Substitutions at the interface of a nanobody and a C-type lectin domain

The target was a C-type lectin domain-containing protein from Boreoeutheria.

Target sequence: MTGCRRKGNAIAFFKTFNSWTDSQKCCLRMKSQLLMIQDKAELDFIQNSIQDGIYFWIGLNITYPQKTWTWLDGTPLNPQLCEVKSKDEDNACAVITKKGVFSETCQTHSYHICQKMISSDDDL

Starting nanobody, numbered sequentially along the chain: QVQLVESGGGLVQAGGTLKLSCAASGSNFTILNRAWYRQAPGKQRELVASIIIGDTIIYADSVKGRFTISKDNAENTLYLRMNSLKPEDTAVYYCKAIVDLEDGPASYWGQGTQVTVSS

Predicted structure:
Amino acid sequence: MTGCRRKGNAIAFFKTFNSWTDSQKCCLRMKSQLLMIQDKAELDFIQNSIQDGIYFWIGLNITYPQKTWTWLDGTPLNPQLCEVKSKDEDNACAVITKKGVFSETCQTHSYHICQKMISSDDDL
Amino acid sequence: QVQLVESGGGLVQAGGTLKLSCAASGSNFTILNRAWYRQAPGKQRELVASIIIGDTIIYADSVKGRFTISKDNAENTLYLRMNSLKPEDTAVYYCKAIVDLEDGPASYWGQGTQVTVSS
Repeated sequence: MTGCRRKGNAIAFFKTFNSWTDSQKCCLRMKSQLLMIQDKAELDFIQNSIQDGIYFWIGLNITYPQKTWTWLDGTPLNPQLCEVKSKDEDNACAVITKKGVFSETCQTHSYHICQKMISSDDDL
Repeated sequence: QVQLVESGGGLVQAGGTLKLSCAASGSNFTILNRAWYRQAPGKQRELVASIIIGDTIIYADSVKGRFTISKDNAENTLYLRMNSLKPEDTAVYYCKAIVDLEDGPASYWGQGTQVTVSS
């Protein structure tokens, strides 16, 4: 696990190899969520932290019925931030790599990135 | 652009052995990740074993010690040797690859090969 801090959020990279859903459960157990990227500076920071050829689940998936890429907080992906490159209709979850954000089937196993709000003073 | 073809499935008695193969073909790609997944009737597709960049090997807990994943880079072929097979191993086994193309990584699935383990 490798962690860093940014504007009151802790970001941690996990090399446990899980599906998208199980990766979100791992984040939730630590009072965190799969990463949601808010702006270009954060996107660049994350991509610069990733080794080439390695990919991580982030908190972005397709929501229905609109079939739109949506962050876990319900915010749709801003196309000015990035595009999700897709090769297959079954790819409903997103990974981040050094080269961009790509779609992948949600059952595929991958590493993941969690984020946590630091303002909580709970014992966890 | 990349095709994956599985072979080696079949019917085997419990306790038996099978070796699955997955041949990758296509032009101008570098393989980043190769994996075996399986899907039993009425269940979701699940990871069996994976080789990721840096040659890290990951096994599902249910197959550790019984299955061995390996590769032959000269033939672009991925293998799964399955020993001590159990009826619960019955499934369609799928090969998956993530490759590095000019326009970024892409993932591909094979068509699957059926493995049936009789008790």

All structures, and whether each change helped or hurt binding, were computational predictions that no measurement confirmed.

The first nanobody mutant, I53K+P105M, was predicted to bind better and became the running best. In CDR3, P105 had rested against target T97 and F102, whereas the longer, flexible methionine reached target Y55, V95, F102 and E104. In CDR2, K53 gave up the isoleucine's packing on target I54 and found no stable partner. Elsewhere, the backbone of binder L101 gained a hydrogen bond to target K99, and binder N33 lost one to target Y55. Methionine's wider coverage was the likelier source of the gain, though it was not tested alone.

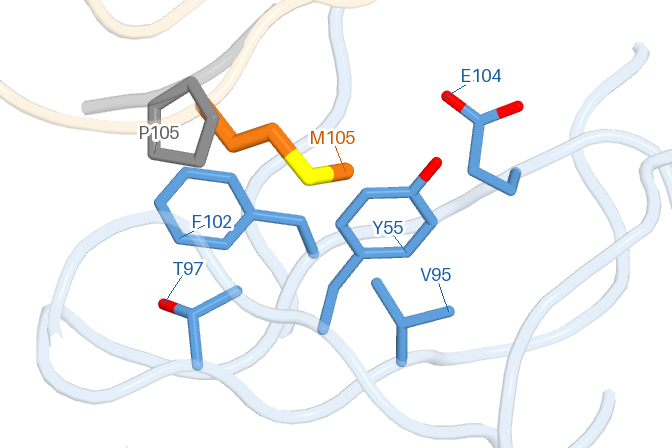
P105M beside target Y55, V95, T97, F102 and E104, with the old side chain gray, the new one orange and target residues blue. These views use one predicted model apiece and draw its polar contacts as dashes; the text counts only contacts that most of the models share.

S50H+S107N was predicted to be strongly deleterious, and no reliable complex emerged. S50 in CDR2 had only grazed target F17, but S107 in CDR3 had hydrogen-bonded to target E104. Both replacements were larger than serine, so either might have crowded the interface.

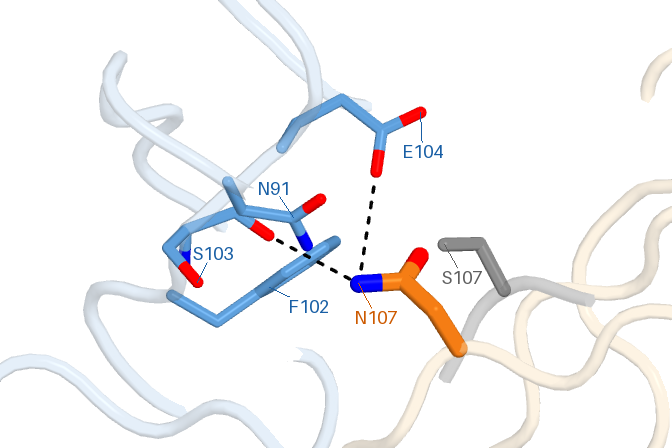
S107N with target N91, F102, S103 and E104.

N33D+I52G+L101G+M105P was predicted to bind much worse. D33 in CDR1 hydrogen-bonded to target Y55, which the asparagine had merely brushed. However, G52 in CDR2 lost the packing on target F17, G101 lost the backbone bond to target K99, and proline returned position 105 to its smaller footprint. Lost nonpolar contact and the flexibility of the glycines probably outweighed the added bond.

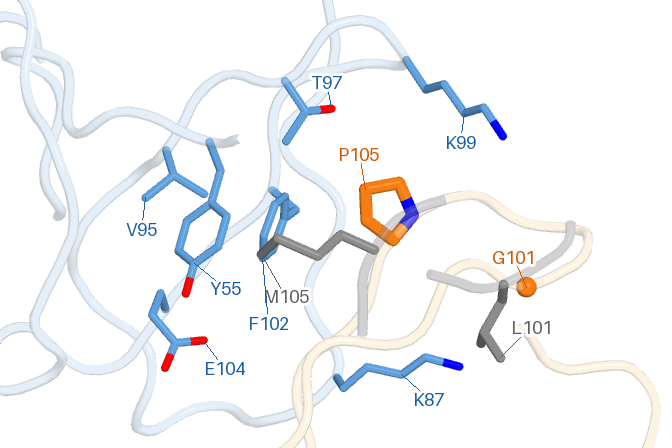
M105P and L101G with target residues including Y55, V95, K99 and F102.

I58D+S107Y was far inferior by the score and could not be placed on the target with confidence. It put a charge where I58 in CDR2 had packed on target F17, and a bulky ring where S107 had bonded to target E104. Either mismatch could have been responsible.

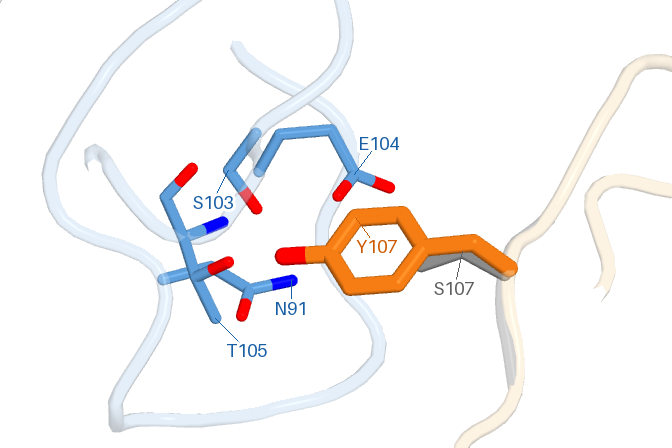
S107Y laid onto the earlier design's pose, near target N91, S103, E104 and T105.

L32I+I52S+A106Q+S107V was predicted to be highly damaging, leaving the binding mode uncertain. L32 in CDR1 had lain against target G53, I52 against target F17, and A106 in CDR3 against target K87. Valine at 107 lacked the hydroxyl that had bonded to target E104, a plausible cost that could not be separated from the other changes.

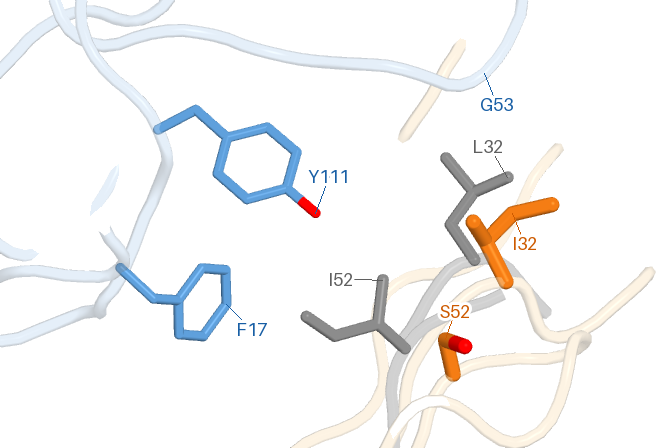
L32I and I52S laid onto the earlier design's pose, with target F17, G53 and Y111.

For K96V+E102D, much worse binding was predicted, with no dependable arrangement of the partners. E102 in CDR3 had scarcely met target K99, and aspartate preserved its charge. K96, in the same loop, had formed a salt bridge with target E104 and a hydrogen bond to target T108. Valine could supply neither, making it the stronger suspect.

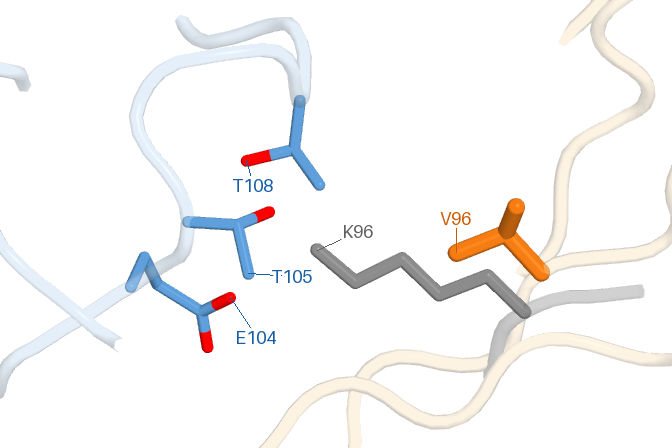
K96V with target E104, T105 and T108.

The CDR3 mutant L101D+D103W was predicted to be markedly deleterious. D101 formed a salt bridge with target K87 but lost the leucine's backbone bond to target K99. W103, like the aspartate before it, only skimmed target K85 and F102. A backbone bond needs no particular side chain, so its loss suggested that the loop had shifted, at a cost the salt bridge did not repay.

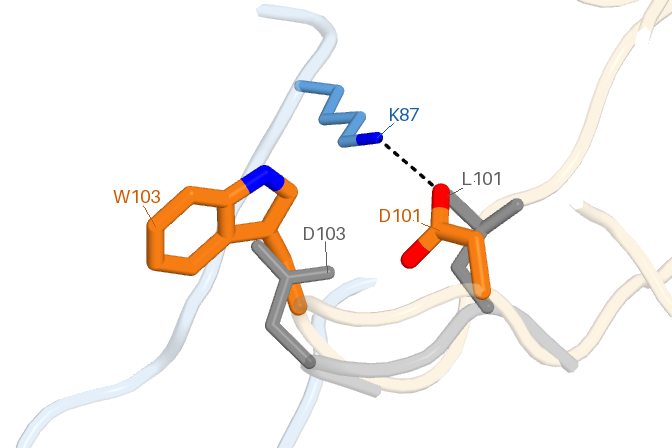
L101D and D103W with target K87.

L32I+I58R+I98V+D103N was predicted to bind far worse. I32, R58 and, in CDR3, V98 kept their predecessors' packing on target G53, F17 and Y55, respectively, while N103 lost an already faint contact. Binder M105 slipped off target V95, but binder N33 and K53 gained hydrogen bonds. These modest changes did not explain so large a drop.

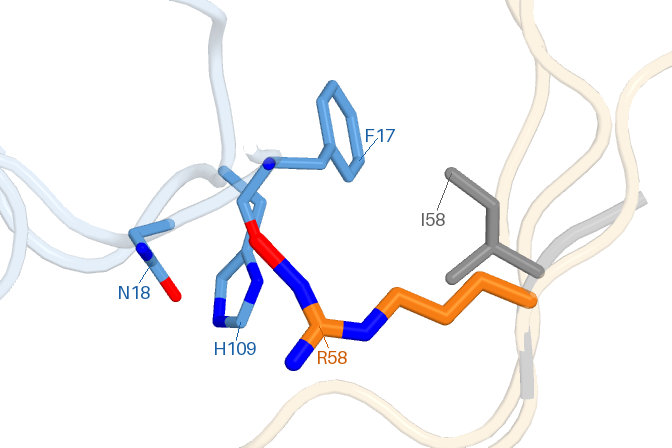
I58R with target F17, N18 and H109.

N33F+I58F+L101V+D103L was greatly inferior by the score and yielded no trustworthy pose. Aromatic rings replaced N33, which had lightly touched target F17 and Y55, and I58, which had packed on target F17. Such rings can pair well with aromatic neighbors, but these may have lacked room. The CDR3 changes might also have disturbed the loop near target K99.

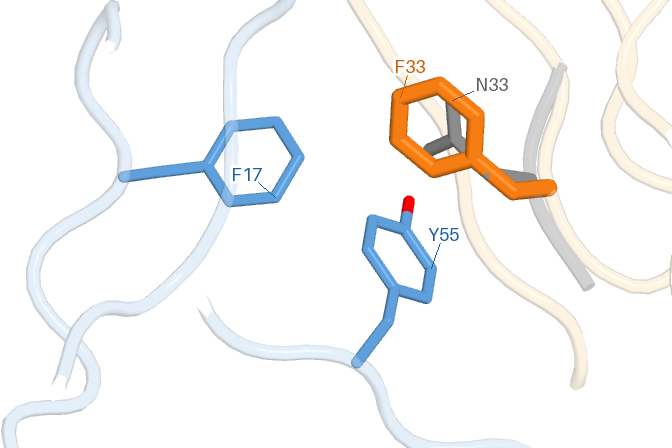
N33F laid onto the earlier design's pose, beside target F17 and Y55.

S50N+D100N+D103S+S107F was predicted to be severely damaging, and its placement was unresolved. D100 in CDR3 had made a salt bridge with target K99 while sitting near the like-charged target D52, so neutralizing it removed both an attraction and a repulsion. Phenylalanine could not reproduce the bond from S107 to target E104, a loss shared with other poorly scoring mutants.

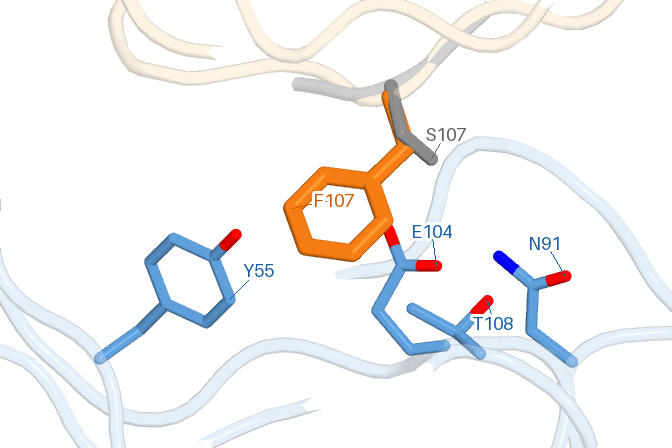
S107F laid onto the earlier design's pose, with target Y55, N91, E104 and T108.

Much weaker binding was predicted for N33I+I58T+D103L+S107D, again without a credible complex. I33 removed a polar group near target Y55, T58 shrank a side chain that had packed on target F17, and D107 probably faced repulsion from target E104. Every replacement of S107 had now coincided with an uncertain pose, though always alongside other substitutions.

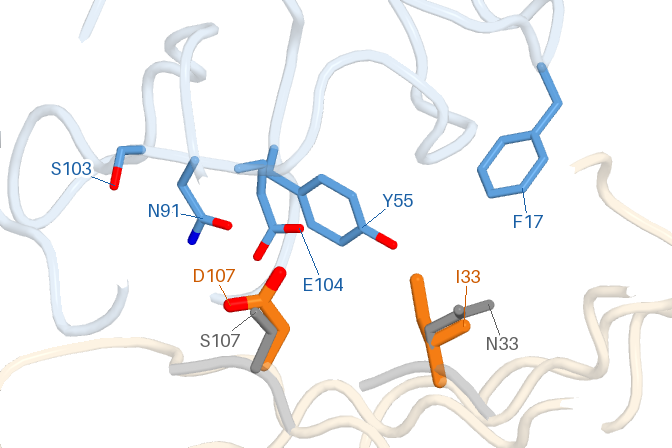
S107D and N33I laid onto the earlier design's pose, with target residues including F17, Y55 and E104.

D100F+G104A, both in CDR3, was predicted to be very deleterious. F100 packed on target K99 in place of the salt bridge, and binder L101 lost its backbone bond to that lysine. A104, like the glycine, hardly engaged the target. Escaping the repulsion from target D52 was apparently not enough when polar contacts to target K99 disappeared too.

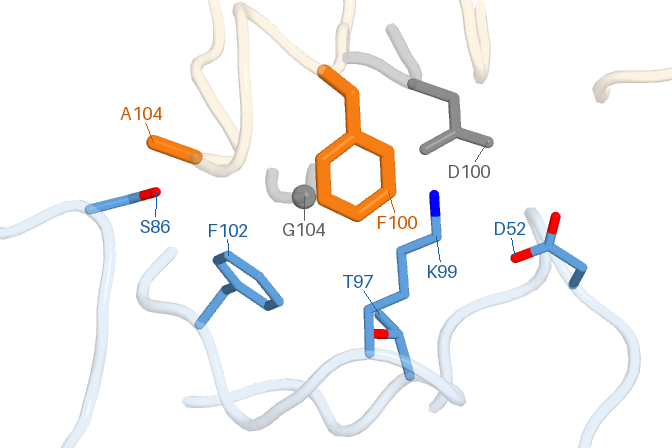
D100F and G104A with target D52, S86, T97, K99 and F102.

I52F+K96V was predicted to bind much worse and had no well-defined position on the target. The larger ring at 52 may have fitted poorly against target F17, where isoleucine had packed. The recurrence of this result with K96V, now paired differently, strengthened the inference that the lysine's bonds to target E104 and T108 mattered.

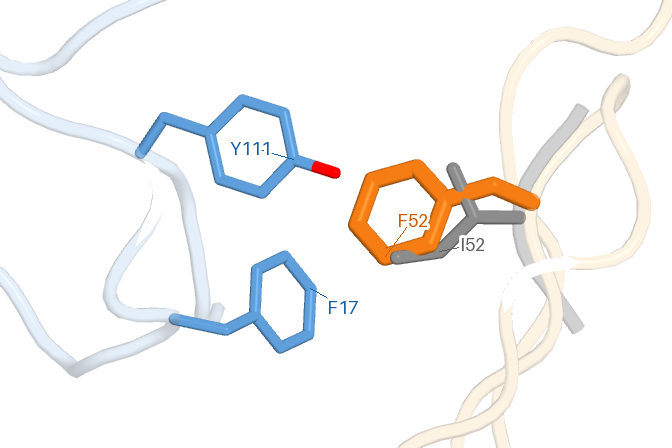
I52F with target F17 and Y111.

S50D+I58A was predicted to be beneficial and became the running best, retaining K53 and M105. Where serine had just grazed target F17, D50 packed on target H109 and hydrogen-bonded to both its side chain and backbone. A58 packed on that histidine too, where isoleucine had met target F17. Framework Y37 of the binder traded its backbone bond to target H109 for bonds to target T105 and T108, while binder N33 regained its bond to target Y55 and binder I98 lost its packing there. Alanine may have made room for the carboxylate to reach the histidine, but neither substitution was isolated.

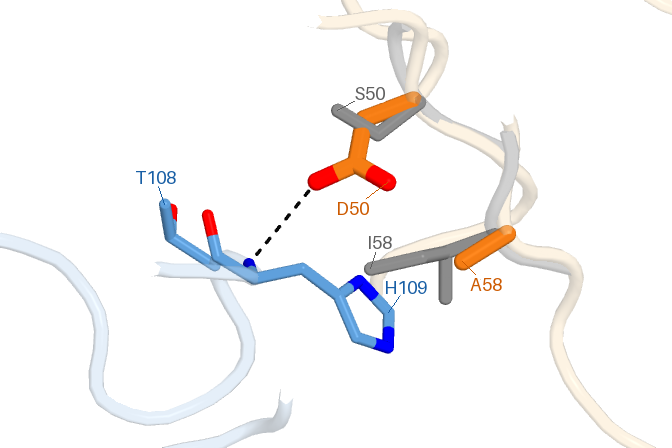
S50D and I58A with target T108 and H109, the old binder laid onto the new pose.

I52N+D100N+D103W+G104T, built on that design, was predicted to be advantageous and was carried forward. N52 still packed on target F17. N100 exchanged the salt bridge and the repulsion for hydrogen bonds to both target D52 and K99, as an amide can donate and accept. W103 and T104 made only glancing contact. Binder E102 gained a backbone bond to target K99, binder I98 returned to target Y55, and binder M105 gained target T97 while leaving target V95 and E104. N100 offered the clearest explanation, but both D100N and D103W had appeared in much poorer mutants, so the accompanying residues seemed to matter.

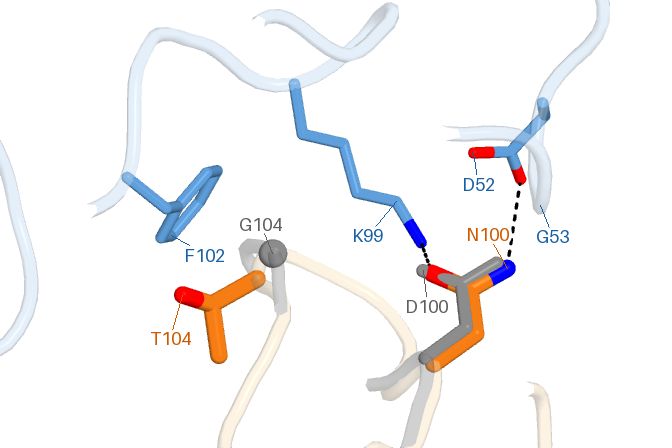
D100N and G104T with target D52, G53, K99 and F102.

This mutant was the best overall, with a confidently modelled interface and far better predicted binding than the start. It carried S50D+I52N+I53K+I58A+D100N+D103W+G104T+P105M.

Final nanobody: QVQLVESGGGLVQAGGTLKLSCAASGSNFTILNRAWYRQAPGKQRELVADINKGDTIAYADSVKGRFTISKDNAENTLYLRMNSLKPEDTAVYYCKAIVNLEWTMASYWGQGTQVTVSS

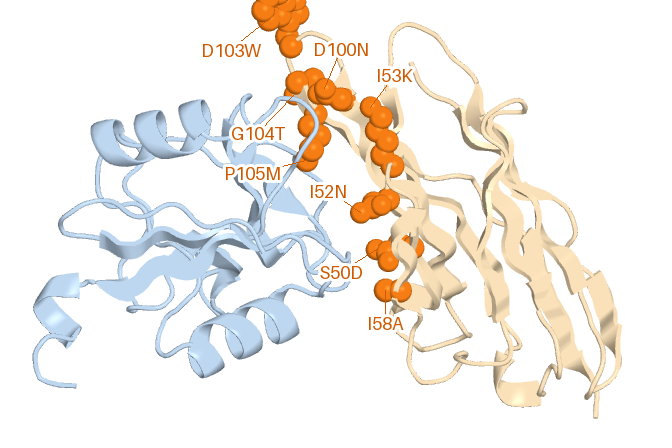
The whole final complex, target pale blue and binder pale orange, with side chains that differ from the start as orange spheres.

Taken together, the predictions favored keeping lysine at binder position 96 and serine at 107, both directed at target E104. They favored a long, flexible, nonpolar methionine at 105 over target Y55, T97 and F102, with L32, N33 and I98 of the binder also meeting target Y55. Between target D52 and K99, they favored a neutral amide at binder position 100, with the backbone at 101 and 102 bonding to the lysine. Around target F17 and H109, the preferred binder combination was aspartate at 50, alanine at 58 and a medium-sized isoleucine or asparagine at 52, with framework Y37 bonding to target T105 and T108.

The predictions argued against replacing binder K96 or S107, placing aromatic rings at 33, 52, 58 or 100, shrinking 52 to glycine or serine, and loosening the loop's hold on target K99. Because every mutant combined substitutions, these preferences were better supported as combinations than as rules for single positions.